The nanobody covered a face of a bacterial DUF2283 domain-containing protein made of β-strands and the loops between them. This surface mixed exposed aliphatic and aromatic side chains with charged groups and open stretches of backbone.

Target sequence: MTLAKIDLSLYTQLVTNIKHLPSQDFYLSYDAKADVVYINFQNPAASADDSELTHDDVIIRYNKHDEIIGLTILHASKR

Starting nanobody: QVQLVESGGGLVQAGGSLRLSCAASGFTGYVLLMAWYRQAPGKEREWVAAILVSKGTPRYADSVKGRFTISRDNAKNTVYLQMNSLKPEDTAVYYCNVLVINEDWSEYNYWGQGTQVTVSA

Predicted complex (target, then binder):
């Protein structure tokens, strides 16, 4: 079998900071048309009670207990 | 049946102004972000401005800072883009984009059909 010519460093770089995440489970998706990455730290995800847009163009979504339940990363590919 | 209705495009001379609006209806969740994108012929669609609905926090692409102002009317789920000091380089189809968080936490980006803005020298 010929292994695909995959640059594995792309995939291993994704997990570099895995220990710092607020959950062992998270769900990530990318919308290429809007260039936005969604990260949800709950399954099923809860609706946000509040949100905040950082100077770094990240939307932080919070539940009613001020816990982070997700991130929406704007301009994802341009970082 | 989600609808985004854009209006306000047209032909204007350089230095002129236009105001775009986009009304969103027919969704079942809540709106997280309202934004404007634009696409000129032969170019990729590019982000122009966004506003966080909960706080009204705006953000702008560098190319439009100081000239464009984004605002919203939460009661009407409507976003506006005031475009001043228009340049020929601003010529593009402008698209309304609304990010909705549904009850099942799925995130949907809804797009309008676009409104043409043409800035003549």
């Amino acid at each position: 079998m010929t292994l695909a010519k995959i640059d594995l460093s792309l995939y291993t770089q994704l997990v570099t900071n895995i220990k710092h995440l607020p959950s062992q489970d998270f769900y990530l998706s990318y919308d290429a048309k809007a260039d936005v990455v969604y990260i949800n730290f709950q399954n099923p995800a809860a609706s946000a009670d509040d949100s905040e847009l950082t100077h770094d163009d990240v939307i932080i979504r919070y539940n009613k207990h001020d816990e982070i339940i997700g991130l929406t990363i704007l301009h994802a590919s341009k970082r | 049946q989600v609808q985004l209705v854009e209006s306000g495009g047209g032909l204007v001379q350089a230095g002129g102004s236009l105001r775009l609006s986009c009304a969103a209806s027919g969704f079942t969740g809540y709106v997280l972000l309202m934004a404007w994108y634009r696409q000129a012929p032969g170019k990729e669609r590019e982000w122009v401005a966004a506003i966080l609905v909960s706080k009204g926090t705006p953000r702008y692409a560098d190319s439009v800072k100081g000239r464009f102002t984004i605002s919203r009317d939460n009661a009407k789920n409507t976003v506006y883009l005031q475009m001043n000091s228009l340049k020929p380089e601003d010529t593009a189809v402008y698209y309304c984009n609304v990010l909705v968080i549904n009850e099942d936490w799925s995130e949907y980006n809804y797009w309008g059909q676009g409104t043409q803005v043409t800035v003549s020298a």

Residues are numbered sequentially along each chain, without an antibody numbering scheme. All structures and changes in binding were computed, and none was measured at the bench. Each design was made from the best one so far, the baseline, and compared with it.

The first design, L52H/N109I, increased predicted affinity and became the baseline. In CDR2, Leu52 had lain against the target's Ser51, Glu52, Leu53 and Ile59; histidine gave up Ile59 but hydrogen-bonded to Ser51. In CDR3, Asn109 had hydrogen-bonded to the target's Asp31 and Tyr38, whereas isoleucine made nonpolar contact with Val36 and Tyr38. Either substitution could have supplied the gain.

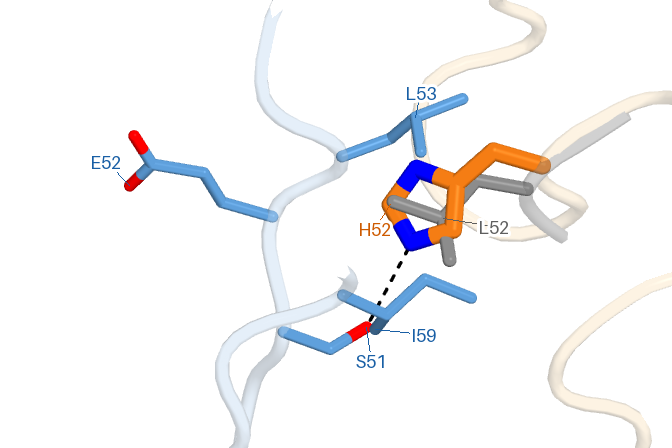
L52H beside the target's Ser51, Glu52, Leu53 and Ile59, with the old side chain gray, the new one orange and target residues blue. Dashes in these pictures mark polar contacts in a single prediction; a bond that most other predictions lack is treated as absent in the text.

R59K ranked far lower and was discarded. Arg59, in CDR2, had rested on the target's Leu53, hydrogen-bonded to the Thr54 backbone and formed a salt bridge with Asp57. With lysine, the complex could not be modelled reliably, suggesting that positive charge alone was insufficient.

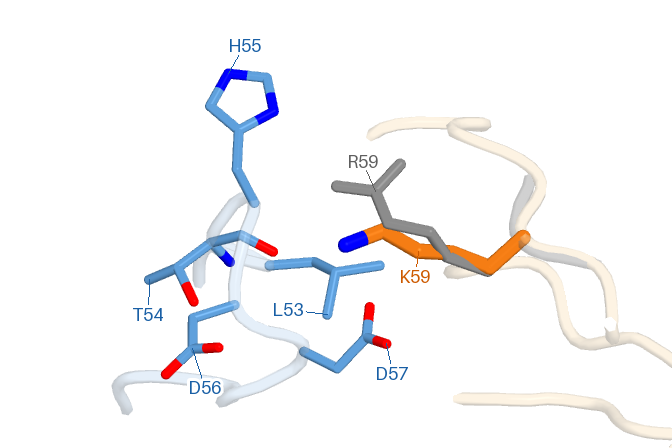
R59K, overlaid on the baseline pose, near target residues Leu53 to Asp57.

I101F was predicted to bind more weakly and was dropped. Ile101 in CDR3 had only grazed the target's Ala48 and Arg61, while phenylalanine pressed against both, plus Asn40 and Ala45. However, the binder's Trp105 lost its contacts with the target's Ala45 to Ser47, so the ring may have gained its place at a neighbor's expense.

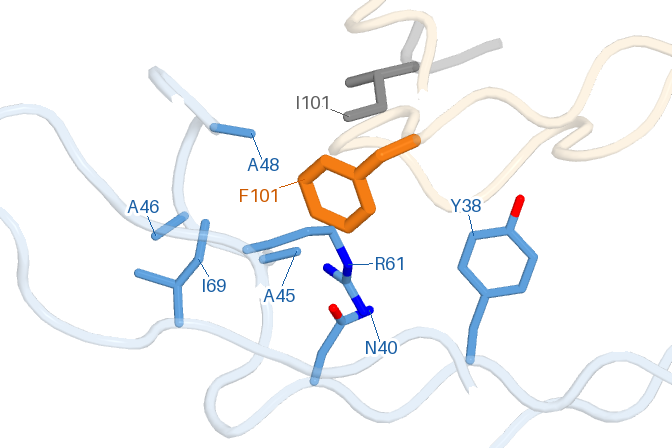
I101F among the target's Asn40, Ala45, Ala48 and Arg61.

The calculation strongly disfavored R59Y, which gave no dependable binding geometry. Tyrosine can cover a leucine, but it has no charge to replace arginine's pairing with the target's Asp57. The baseline stood.

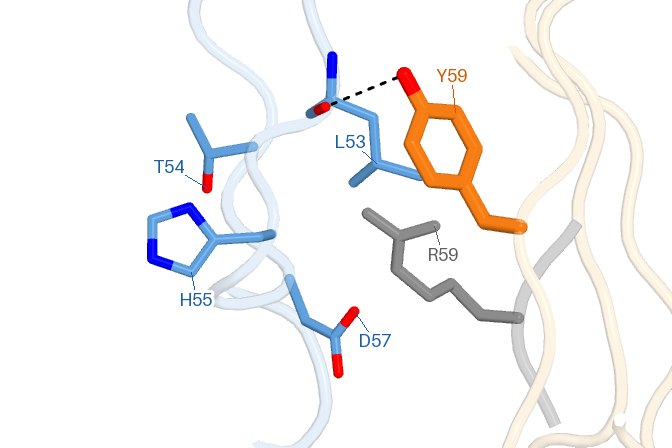
R59Y with the target's Leu53, Thr54, His55 and Asp57.

H52I/W105Q also fell far below the baseline in silico. It removed both the His52 hydrogen bond to the target's Ser51 and the indole lying along the target's Ala45 to Ala48 loop. Placement of the nanobody became uncertain, and the blame could not be divided.

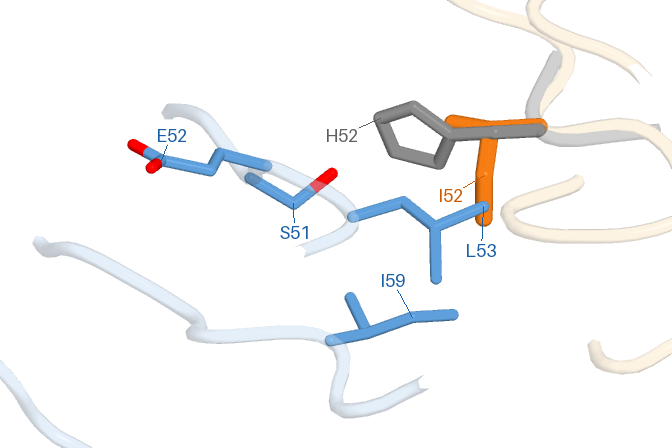
H52I, superimposed on the baseline pose, beside the target's Ser51, Glu52, Leu53 and Ile59.

With R59Q, predicted affinity decreased sharply, and the design was set aside without a credible pose. Glutamine can donate hydrogen bonds, but it is neutral and shorter than arginine, probably a poor match for the target's Asp57.

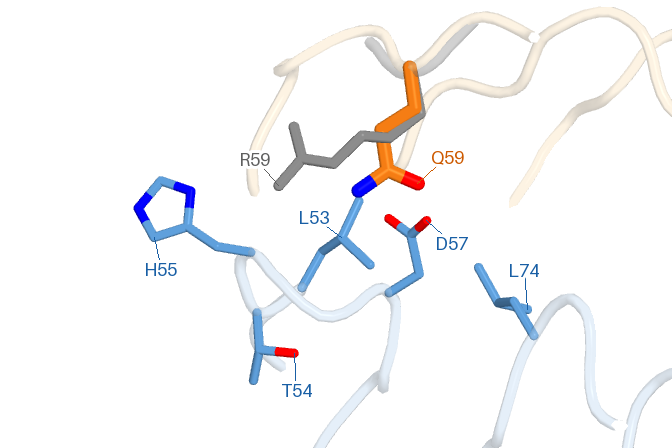
R59Q, placed on the baseline pose, near the target's Leu53, Thr54 and Asp57.

H52F ranked much lower, so histidine stayed. No trustworthy complex emerged. Since both leucine and histidine had been accommodated beside the target's Ser51 to Leu53, the larger ring seemed a likelier problem than the missing hydrogen bond.

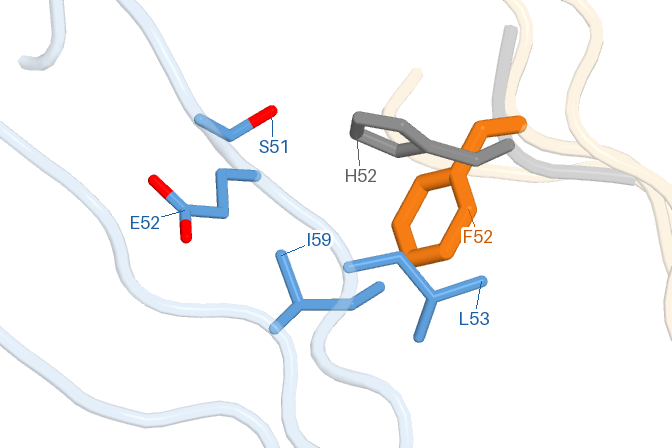
H52F, overlaid on the baseline pose, with the target's Ser51, Glu52, Leu53 and Ile59.

R59H was predicted to bind far more weakly and was rejected, its orientation unresolved. Short and mostly uncharged, histidine presumably could not span the target's Thr54 backbone and Asp57 as arginine had.

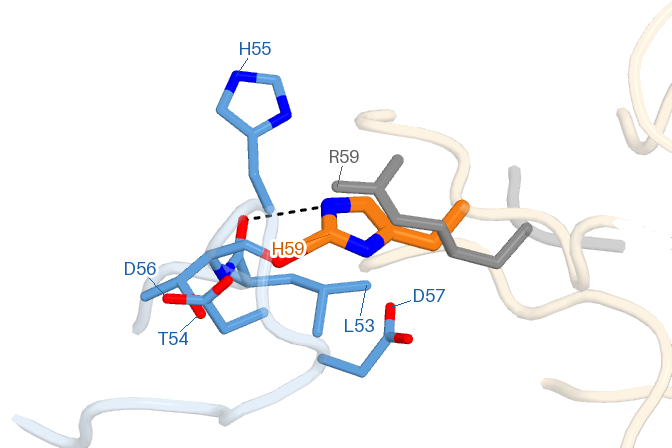
R59H alongside target residues Leu53 to Asp57.

T57V/W105N outperformed the baseline in silico and replaced it. Valine at CDR2 position 57 touched the target's Leu53, just as threonine had. Asn105 kept tryptophan's contacts with the target's Ala45, Ala46 and Ser47, lost Ala48, and added a hydrogen bond to the Ala45 backbone. A small amide plausibly suited a loop whose short side chains left its backbone accessible, although this design did not separate the two substitutions.

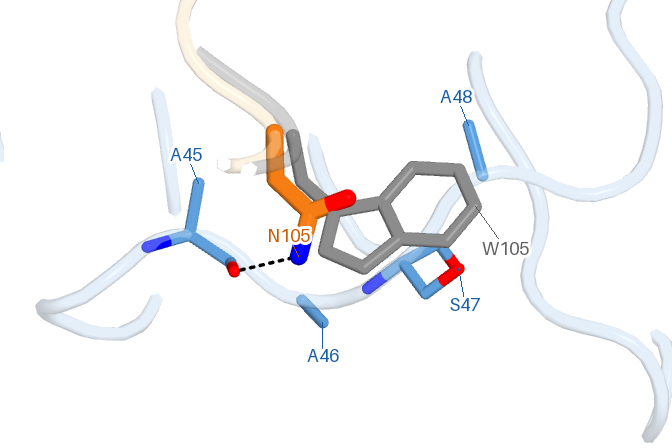
W105N against the target's Ala45, Ala46, Ser47 and Ala48.

H52S/E107M was heavily disfavored by the calculation and went no further. Serine offered little to fill the space His52 had occupied between the target's Ser51 and Ile59. In CDR3, methionine could not reproduce Glu107's salt bridge with the target's Arg61 or its hydrogen bond to Thr72. Either loss might explain the absence of a reliable pose.

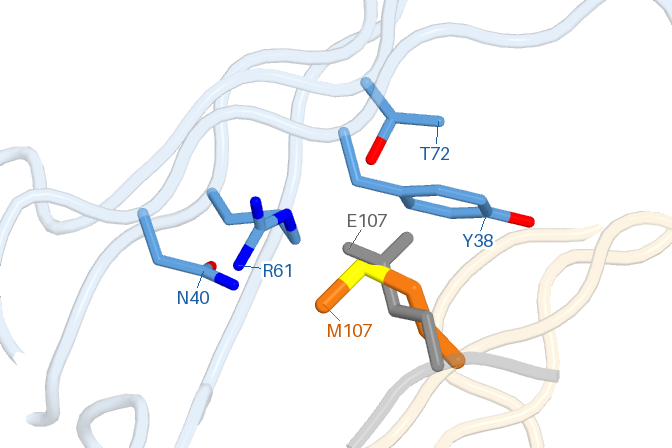
E107M near the target's Tyr38, Asn40, Arg61 and Thr72.

Predicted affinity dropped steeply with S54W/R59Y, leaving the baseline unchanged. Ser54 in CDR2 had only brushed the target's Asp50 and Ser51. With Arg59 also gone and the complex poorly defined, little could be learned about tryptophan there.

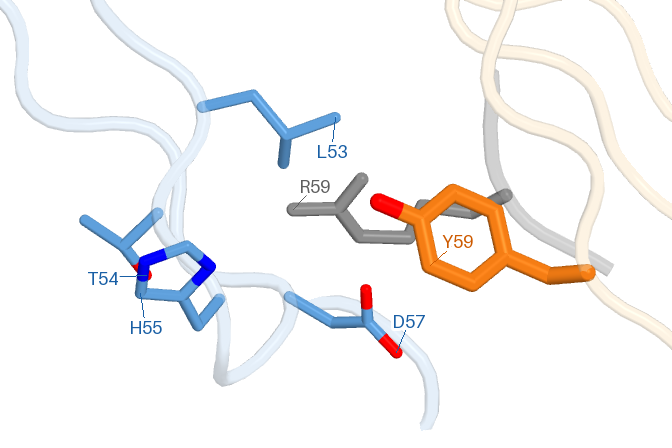
R59Y from the S54W/R59Y design, beside the target's Leu53, Thr54 and Asp57.

R59Y alone, on this newer baseline, again ranked far lower and was discarded. It yielded no convincing pose even with Ser54 intact, so losing arginine's grip on the target's Thr54 and Asp57 appeared damaging enough by itself.

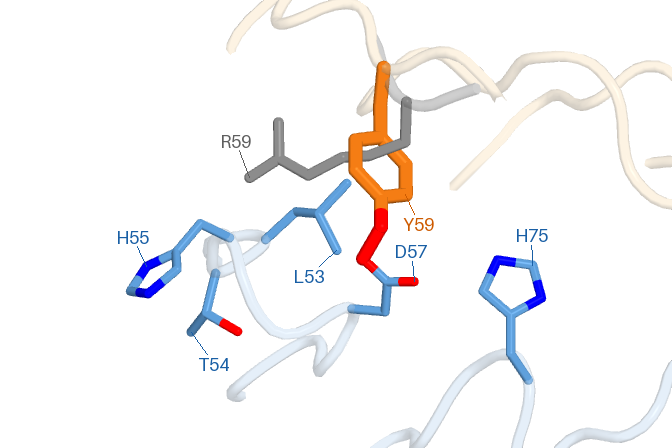
R59Y near the target's Leu53, Thr54, Asp57 and His75.

L33M/H52L was predicted to bind more tightly and was carried forward. In CDR1, Met33 covered the target's Ile59 and Leu74 as leucine had, perhaps fitting better through its flexibility. The restored Leu52 kept histidine's neighbors but not its hydrogen bond to the target's Ser51. Elsewhere, framework Glu44 gained a salt bridge with the target's Lys78, and Ile109 regained a lapsed contact with the target's Tyr38.

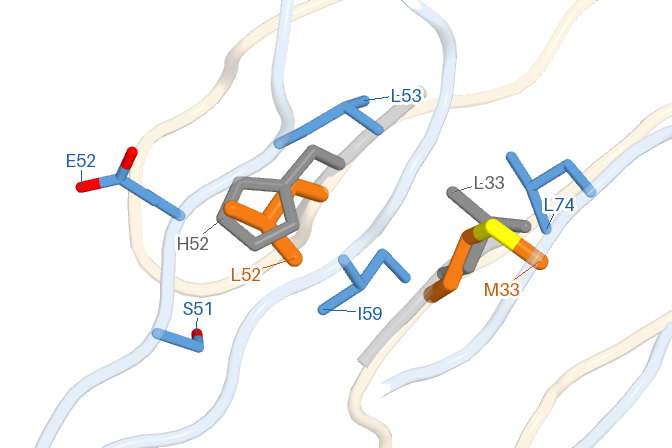
L33M and H52L with the target's Ser51, Glu52, Leu53, Ile59 and Leu74.

Reversing one of those substitutions, L52H decreased predicted affinity, so leucine was kept. The hydrogen bond to the target's Ser51 returned, but the Glu44–Lys78 and Ile109–Tyr38 contacts disappeared. Alongside Met33, a nonpolar fit against the target's Leu53 and Ile59 seemed worth more than that bond. This also hinted that N109I had driven the first design's gain.

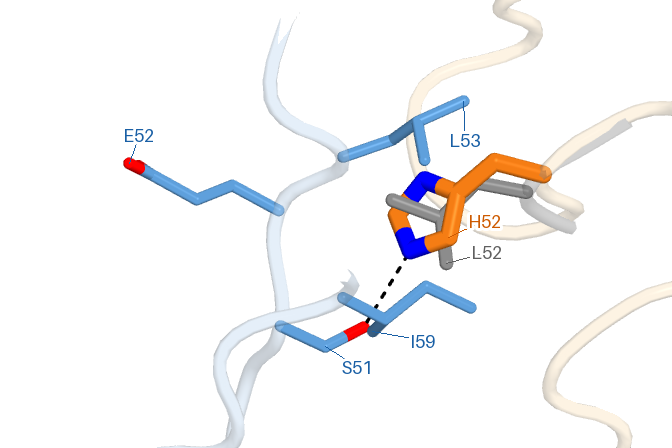
L52H beside the target's Ser51, Glu52, Leu53 and Ile59.

R59Q/D104I underperformed by a wide margin in silico and was abandoned, with no well-defined complex. By now Arg59 was hydrogen-bonding to the target's His55 and the Leu53 and Thr54 backbone, besides pairing with Asp57. Asp104 in CDR3 had scarcely reached the target's Ala45, making the lost arginine the likelier cause.

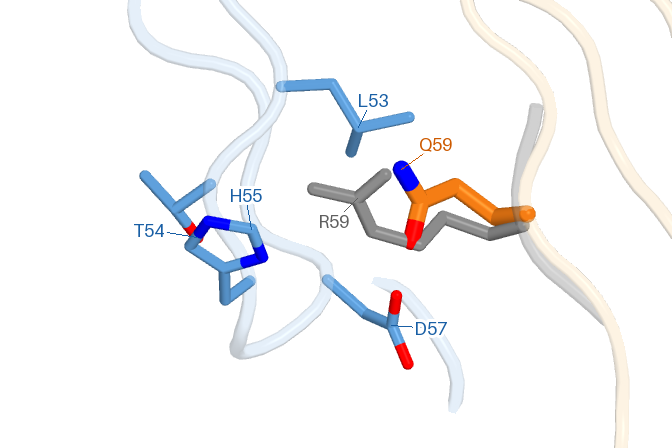
R59Q, superimposed on the baseline pose, near the target's Leu53, Thr54, His55 and Asp57.

The calculation placed R59N/N105Y far lower, and neither substitution was kept. Asparagine lacked the reach and charge of Arg59, while tyrosine removed the amide bonded to the target's Ala45 backbone. The pose was too uncertain to judge tyrosine separately.

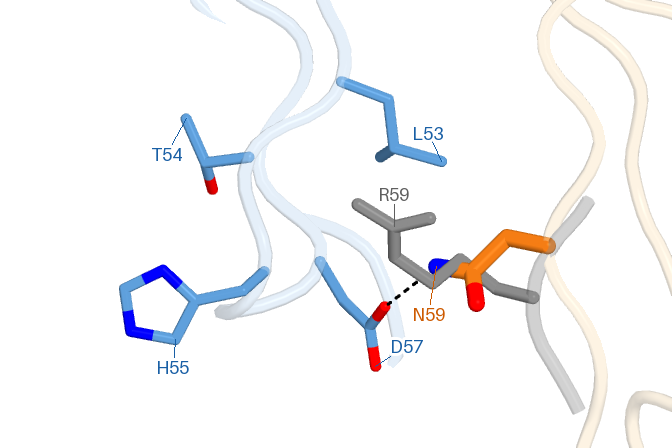
R59N with the target's Leu53, Thr54, His55 and Asp57.

E107Q/I109D was predicted to bind much more weakly and was rejected. Gln107 still touched the target's Tyr38 and hydrogen-bonded to Thr72, but lost the salt bridge with Arg61. Asp109 gave up isoleucine's contacts with the target's Val36 and Tyr38 and brought a negative charge close to Asp31. Lost attraction and new repulsion probably both contributed.

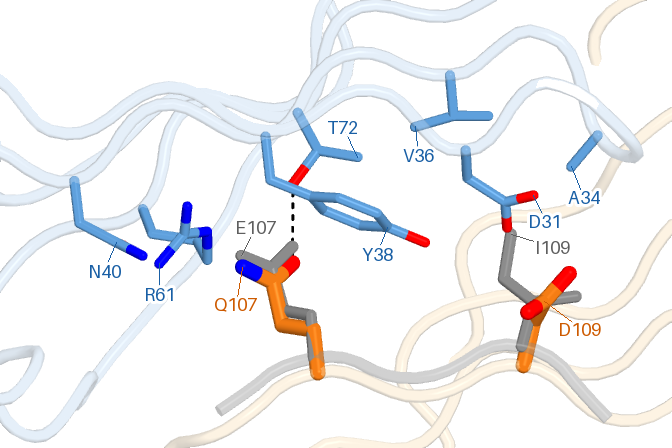
E107Q and I109D among the target's Asp31, Val36, Tyr38, Arg61 and Thr72.

V57T increased predicted affinity and became the baseline. Both residues touched the target's Leu53, and the only other change was that Ile109 slipped off the target's Tyr38, so the contacts did not explain the gain. The result did suggest that W105N had been the useful half of T57V/W105N.

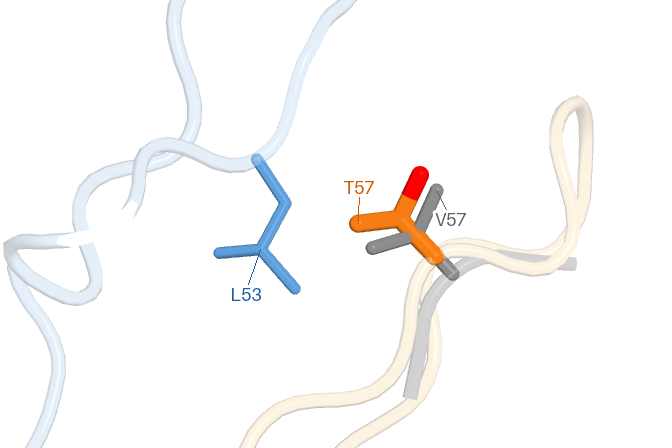
V57T next to the target's Leu53.

This was the best design overall. It differed from the start by L33M/W105N/N109I, ranked far higher in the calculation and had a confidently predicted interface.

Final nanobody: QVQLVESGGGLVQAGGSLRLSCAASGFTGYVLMMAWYRQAPGKEREWVAAILVSKGTPRYADSVKGRFTISRDNAKNTVYLQMNSLKPEDTAVYYCNVLVINEDNSEYIYWGQGTQVTVSA

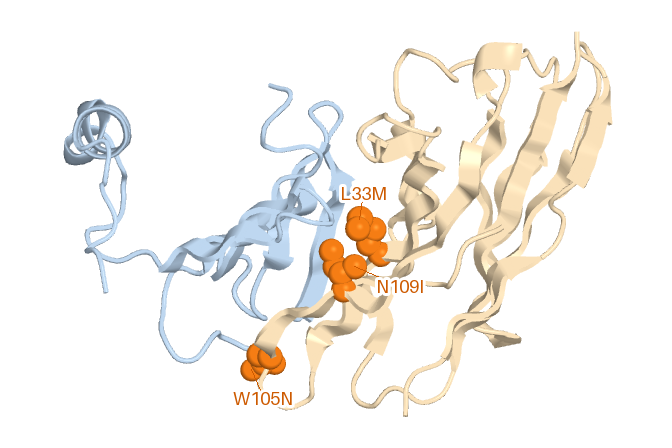
The final complex, with the target pale blue, the binder pale orange and side chains that differ from the start shown as orange spheres.

The predictions favored, above all, arginine at binder position 59, where it paired with the target's Asp57 and hydrogen-bonded to nearby backbone. Every replacement tried there cost the design a reliable pose. They also favored medium-sized nonpolar residues over the target's Leu53, Ile59 and Leu74, namely Leu52 and, less certainly, Met33, with threonine preferred to valine at the adjoining position 57.

In CDR3, the favored pattern was a small amide at 105 for the target's Ala45 backbone, glutamate at 107 for its Arg61, and isoleucine at 109 for its Val36, though each was tested only in paired substitutions. Framework residues Tyr37, Trp47 and Trp111 completed the interface but were never varied. The calculations argued against phenylalanine at 52 or 101, and against neutralizing Glu107 while placing an acid beside the target's Asp31. Additional contacts or hydrogen bonds did not by themselves ensure tighter predicted binding.